# A helical minibinder against MG141.1

The target was MG141.1, an uncharacterized protein from Mycoplasma genitalium.

Target sequence: MQLITRLCLLTRKHFVKRELLRLVKLDNQLEIDLNQNLKGRGYYLSVFGLKLDKKHLKAVVEKHLKVSCNDAKLTAMITALQQLAQDEKK

Starting binder: SRKKLRRRLIKRFYKKLVKKKHKKKRKRFKRKIKRMKKQARSKKEIEELDDLIDQYYQLENEMYFEAMDMADAVLANQ

Predicted structure:
């Protein structure tokens, strides 16, 4: 049985889909798709093996999704990524 | 400028990937998505359609990165 994988926006490597944070652009705004069920073009992020750089993450997300990412969304994104990293250590 | 040249190369390589290397795979995705949009009714079928659309978007994202790699390879030889 094959695992479902997706391309990570930060590393350009493939990871198992359920280990990734999904982002979607909706109504010209960034949405964090915690349950991976929002419609739209998905962009996937992993922090596995990475140190998070807040400025770098913001730049990459804004460049590829072509949206502004305010501080509240950036903080929420980082929190979700850190939670995923904790779950993966188990 | 070098940044301007890089953007032009990426666009050129991306067009080639769409029209040649990944043409058949891209067309298969589009055809299947079109068919499933007409037929999907159940919750499971709608979830499968959404996943298929997501896979297609991932193919496009991967082609963009592939085009970037090709452009960077050309520029490194100059």
């Amino acid at each position: 049985m094959q695992l479902i994988t997706r391309l990570c926006l930060l590393t350009r490597k493939h990871f198992v889909k359920r280990e990734l944070l999904r982002l979607v652009k909706l109504d010209n705004q960034l949405e964090i798709d915690l349950n991976q069920n929002l419609k739209g073009r998905g962009y996937y992020l992993s922090v596995f093996g990475l140190k998070l750089d807040k400025k770098h993450l913001k730049a990459v997300v804004e460049k590829h999704l072509k949206v502004s990412c305010n501080d509240a969304k950036l903080t929420a994104m980082i929190t979700a990524l850190q939670q995923l990293a904790q779950d993966e250590k188990k | 400028s070098r940044k301007k040249l890089r953007r032009r190369l990426i666009k050129r390589f991306y067009k080639k990937l769409v029209k040649k290397k990944h043409k058949k795979k891209r067309k298969r995705f589009k055809r299947k998505i079109k068919r499933m949009k007409k037929q999907a009714r159940s919750k499971k079928e709608i979830e499968e359609l959404d996943d298929l659309i997501d896979q297609y978007y991932q193919l496009e994202n991967e082609m963009y990165f592939e085009a970037m790699d090709m452009a960077d390879a050309v520029l490194a030889n100059q």

The site on the target was rich in positive charge. Its strands supplied Arg6, Arg12 and Arg22, together with Leu7, Tyr43 and Tyr44. A loop contributed Lys39, Gly40, Arg41 and Gly42, and helices added Lys17, Lys63 and His64. The 78-residue binder met this surface mainly through its second helix.

All structures and binding effects described here were predicted by computation, and none was measured. Each mutant was made from the best binder so far, the incumbent, and compared with it.

## Along the second helix

Replacing aspartate 54 with glutamine gave a predicted loss, and the starting design was kept. The binder's Asp54 had formed salt bridges with target Arg6 and Arg22, while hydrogen-bonding to and resting against Tyr44. Glutamine instead bonded to the target backbone at Gly40 and Gly42. A neutral amide was probably a poor substitute for a carboxylate beside two arginines.

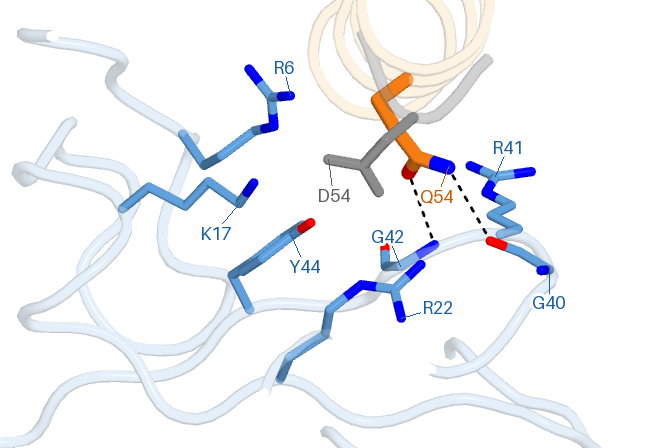
Aspartate 54 to glutamine is shown with target Arg6, Arg22, Gly40, Gly42 and Tyr44, the old side chain in gray, the new in orange and the target residues in blue. These views use one predicted model apiece and draw its polar contacts as dashes; only those that persist from model to model count as bonds in the text.

The next mutant combined aspartate 51 to glutamate, tyrosine 57 to glycine and phenylalanine 65 to valine. It produced a large predicted gain and became the incumbent. Glu51 preserved the salt bridges to target Arg6 and Lys17. Gly57 gave up the tyrosine's packing against target Gly40 and Arg41, while Val65 kept target Leu7 and Arg12 but no longer reached Leu9 or His64.

Elsewhere, binder Ile53 settled against target Gly40, and binder Asp54 gained a hydrogen bond to the backbone of target Gly42. Removing two aromatic rings may have let the helix seat better, although no single replacement could be credited.

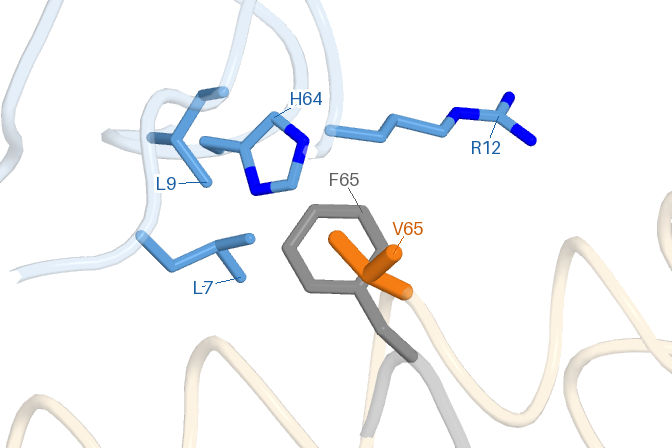
Phenylalanine 65 to valine is shown with target Leu7, Leu9, Arg12 and His64.

Changing aspartate 50 to asparagine left predicted binding about the same and was not adopted. A salt bridge to target Lys39 dwindled to a marginal contact, suggesting that this charge pair contributed little.

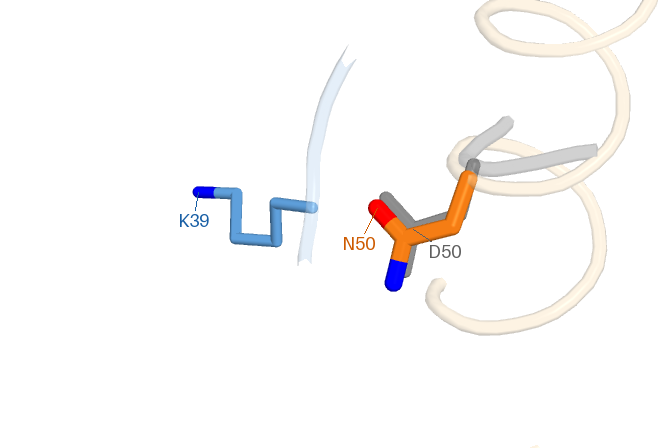
Aspartate 50 to asparagine is shown beside target Lys39.

## Facing the strands and the glycine-containing loop

Glutamine 55 to glutamate, paired with glutamine 58 to asparagine, brought a slight predicted gain, and both were carried forward. Position 55 only grazed target Arg6 before and after. The shorter Asn58 still lay against target Arg6, but left Tyr44 and moved its hydrogen bond from the backbone of Gly42 to that of Leu7. Binder Met68 and Asp72 lost their contacts with target Arg12. Added negative charge may have suited the basic site, but the contacts offered no clear explanation.

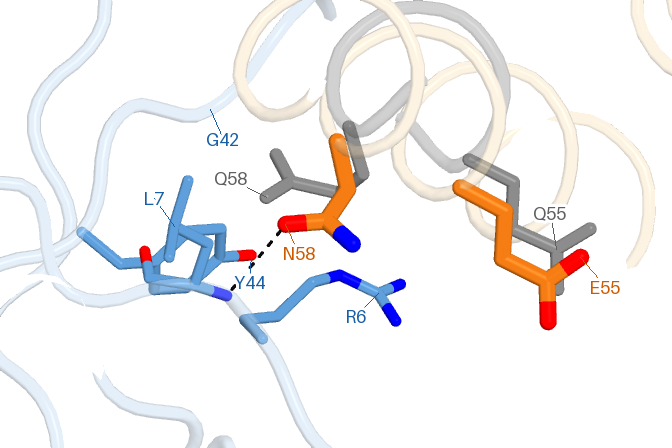
Glutamine 58 to asparagine and glutamine 55 to glutamate are shown with target Arg6, Leu7, Gly42 and Tyr44.

With aspartate 54 changed to valine, the design was far less likely to bind, by the model, and was set aside. It could not be placed reliably on the target, so its new contacts could not be interpreted. Valine has no group capable of the aspartate's salt bridges or side-chain hydrogen bonds. As with glutamine, the missing carboxylate was a likely cause.

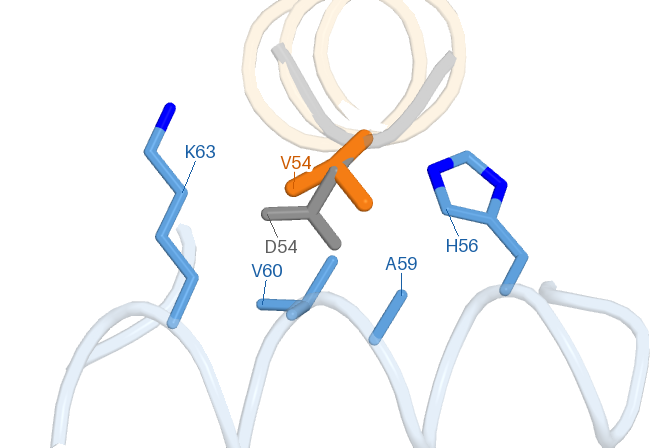
Aspartate 54 to valine is shown with the old binder laid onto the new pose, near target His56, Ala59, Val60 and Lys63.

Asparagine 58 to glutamine, asparagine 61 to valine and methionine 68 to glutamine together caused a large predicted loss, leaving the incumbent in place. Gln58 kept the asparagine's contacts, and Gln68 moved from target Lys63 to Arg12. Binder Asn61 had hydrogen-bonded to target Arg41 and the Gly42 backbone and rested on Tyr43, whereas valine lay against Leu7 and Leu9. Losing those polar links to the loop was a plausible cost, though it was not tested alone.

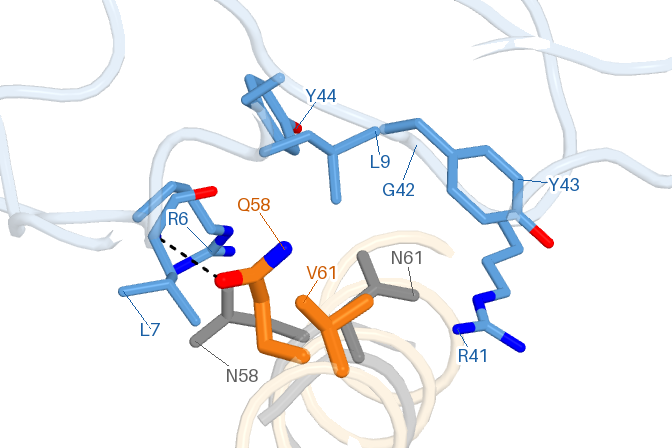
Asparagine 61 to valine and asparagine 58 to glutamine are shown with target Arg6, Leu7, Leu9, Arg41, Gly42 and Tyr43.

## The flanks and middle of the binding face

A mutant carrying aspartate 50 to glycine, glutamate 55 to tyrosine and methionine 68 to tryptophan showed a large predicted loss and was discarded. Gly50 lost the salt bridge to target Lys39, Tyr55 merely brushed target Arg6, and Trp68 lay on target Lys63 as methionine had. These modest changes did not explain the result, especially since the same bridge had earlier seemed dispensable. The removal of two negative charges, glycine's low helix propensity and tryptophan's bulk were all possible contributors.

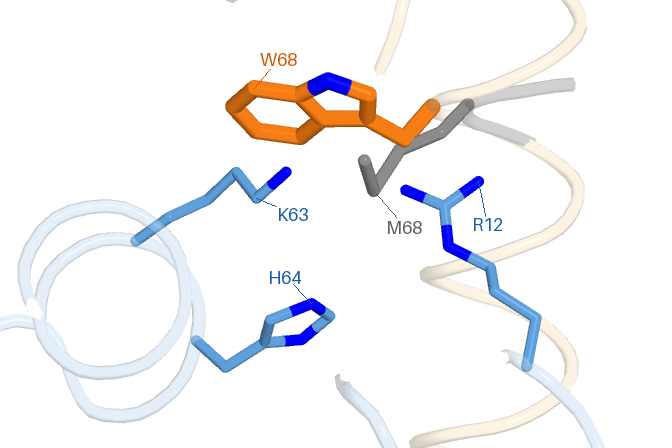
Methionine 68 to tryptophan is shown with target Arg12, Lys63 and His64.

Combining aspartate 54 to glutamate with methionine 68 to tryptophan made the design much less likely to bind, by the model, and neither was kept. Glu54 reproduced all the aspartate's contacts, and Trp68 spread across target Arg12, Lys63 and His64. Salt bridges shifted, however: binder Asp50 lost target Lys39, and target Arg6 gained binder Glu55 in place of Glu51. The longer acid or the large ring might have displaced the helix. Trp68 had now appeared in two large predicted losses, but never by itself.

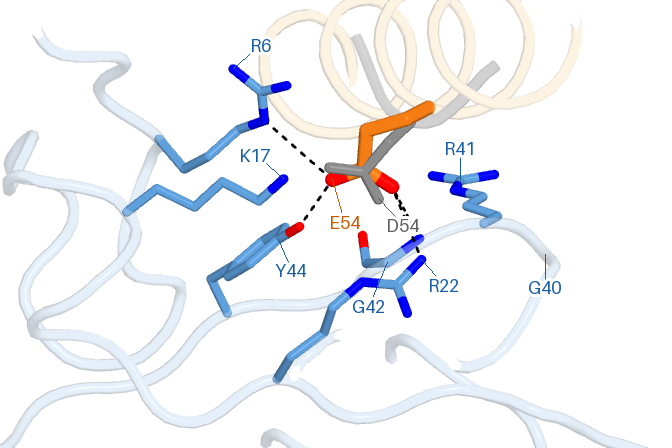
Aspartate 54 to glutamate is shown with target Arg6, Arg22, Gly42 and Tyr44.

Returning asparagine 58 to glutamine on its own made no appreciable difference to predicted binding, so Asn58 stayed. Glutamine regained target Tyr44 and bonded to the backbone of Gly42 instead of Leu7. Either amide apparently served, which pointed to positions 61 and 68 as the likelier sources of loss in the earlier triple mutant containing this replacement.

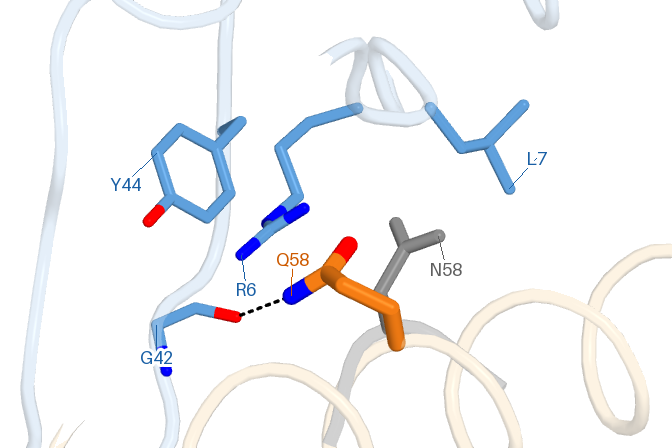
Asparagine 58 to glutamine is shown with target Arg6, Leu7, Gly42 and Tyr44.

Glutamate 51 to tryptophan, asparagine 61 to tryptophan and methionine 68 to serine gave a large predicted loss, and the incumbent stood. Trp51 forfeited the salt bridges to target Arg6 and Lys17. Ser68 left target Lys63 and scarcely reached Arg12. Trp61, like valine before it, traded hydrogen bonds to the loop for packing, here against target Leu7, Leu9 and His64. This fitted a preference for a small polar residue at 61, although position 68 had changed in both mutants too.

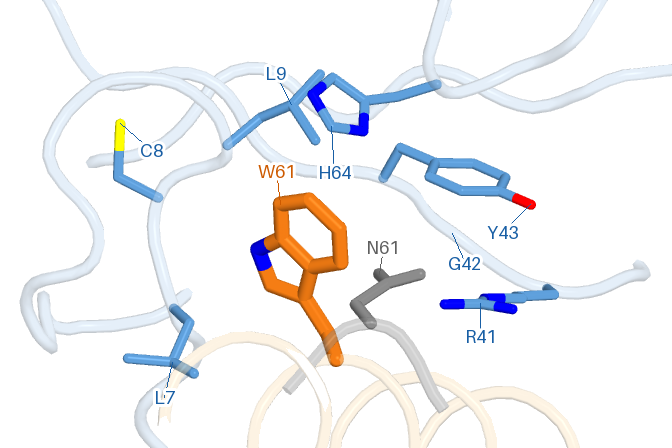
Asparagine 61 to tryptophan is shown with target Leu7, Leu9, Arg41, Gly42, Tyr43 and His64.

Another mutant joined isoleucine 46 to aspartate, glycine 57 to glutamine and asparagine 58 to phenylalanine. The model judged it far less likely to bind, and it was dropped. In the incumbent, Ile46 and Gly57 had only skirted the target loop, while Asn58 bonded to the backbone of target Leu7. No trustworthy arrangement emerged for the mutant. Phenylalanine could not have made that bond and might have crowded the interface, but the cause remained unresolved.

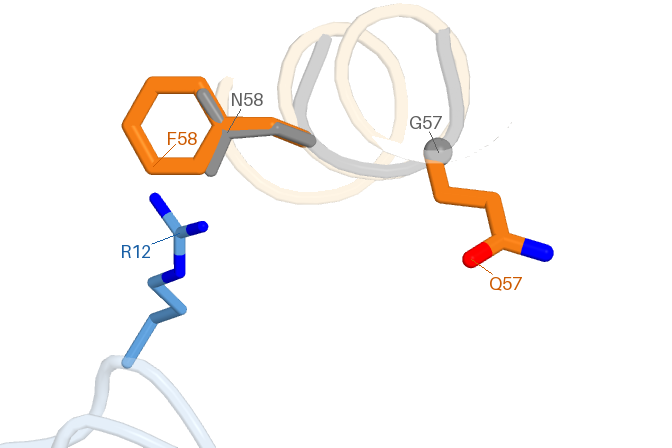
Asparagine 58 to phenylalanine and glycine 57 to glutamine are shown with the old binder laid onto the new pose, near target Arg12.

## Around the rim

Changing tyrosine 64 to aspartate yielded a slight predicted gain and a new incumbent. The tyrosine had leaned on target Lys63 and His64, whereas aspartate formed a salt bridge with Arg41. Binder Met68 also picked up contact with target His64. A further acidic partner for target Arg41, already paired with binder Glu60, seemed worth a little more than the aromatic packing.

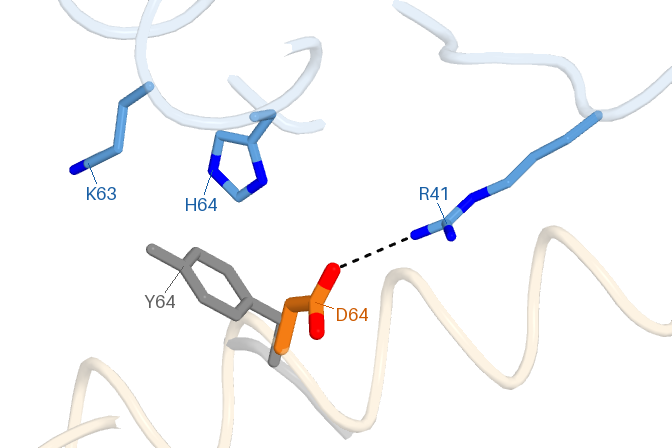
Tyrosine 64 to aspartate is shown with target Arg41, Lys63 and His64.

In the binder's first helix, arginine 6 to tyrosine and isoleucine 10 to lysine were together neutral for predicted binding and were not retained. Neither new residue held a steady contact with the target. Binder Arg6 had sat near the similarly charged target Lys63, but binder Lys11 now approached that residue, so one repulsion may simply have replaced another.

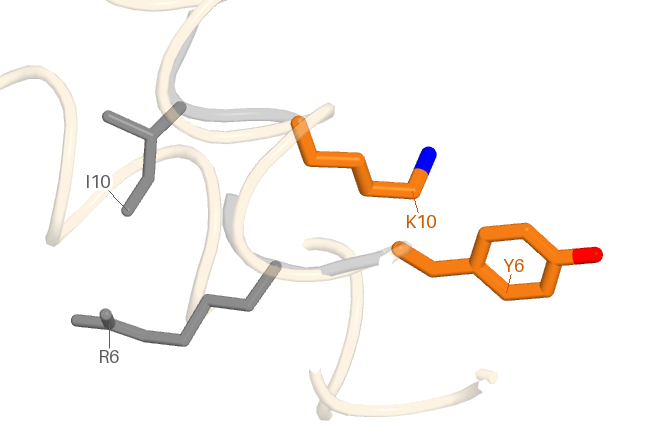
Arginine 6 to tyrosine and isoleucine 10 to lysine are shown with the old binder laid onto the new pose and no target residue near enough to draw.

Back on the second helix, glutamate 51 to tyrosine left the design about as likely to bind, by the model, and glutamate was kept. Salt bridges to target Arg6 and Lys17 gave way to packing against Ile4. Either the new packing compensated or those bridges mattered less than the ones made by binder Asp54.

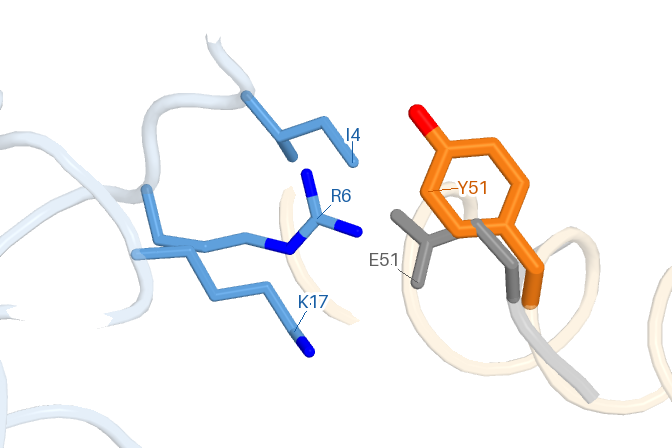
Glutamate 51 to tyrosine is shown with target Ile4, Arg6 and Lys17.

Isoleucine 46 to lysine produced neither a clear predicted gain nor a loss, and the incumbent remained. Isoleucine had made only glancing contact with target Lys39, and lysine found no lasting partner. The bridge from binder Asp50 to target Lys39 disappeared, again at little apparent cost.

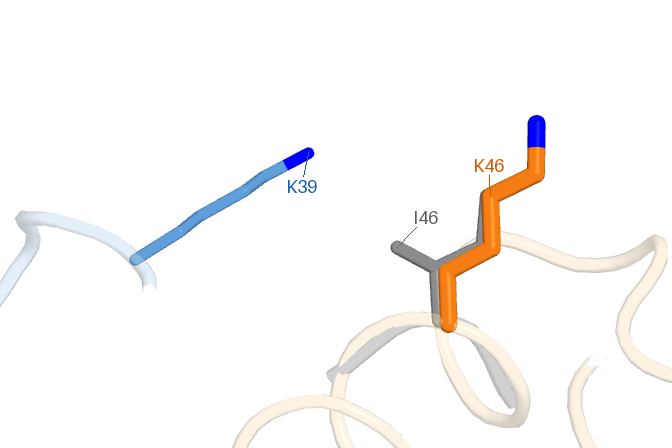
Isoleucine 46 to lysine is shown beside target Lys39.

## The interface as a whole

The best design overall was the incumbent established by tyrosine 64 to aspartate. It differed from the start at Glu51, Glu55, Gly57, Asn58, Asp64 and Val65. By the model, it was far more likely to bind than the starting design, and its interface was predicted with confidence.

Final binder: SRKKLRRRLIKRFYKKLVKKKHKKKRKRFKRKIKRMKKQARSKKEIEELDELIDEYGNLENEMDVEAMDMADAVLANQ

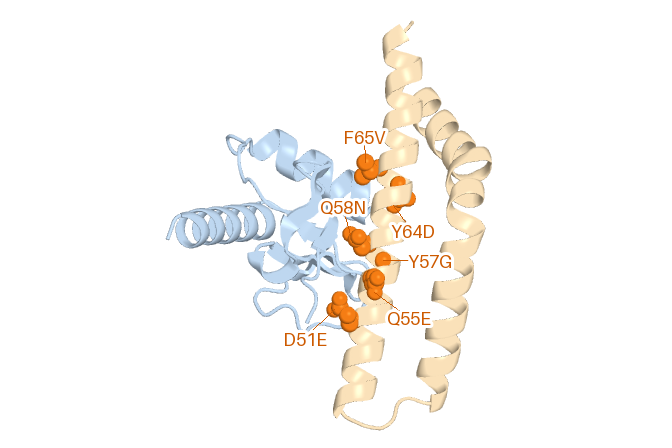
The final complex is shown with the target in pale blue, the binder in pale orange and the side chains that differ from the start as orange spheres.

The predictions favored an acidic helix with compact side chains facing this basic site. The clearest preference was for aspartate at binder position 54, where it engaged target Arg6, Arg22, Tyr44 and the Gly42 backbone. Less direct evidence supported asparagine at 61 to bond with the target loop, while either amide served at 58. Binder Glu60 and Asp64 paired with target Arg41, and binder Asp69 with target Arg12, though positions 60 and 69 were never varied. Small residues at binder positions 57 and 65 accompanied the largest predicted gain, and positions 46, 50 and 51 each tolerated a single replacement.

The predictions argued most directly against removing the charge at binder position 54. On the evidence of combined replacements only, they also disfavored a longer acid there, hydrophobic residues in place of the amides at 58 and 61, and exchanging the flexible Met68 for tryptophan or a polar side chain.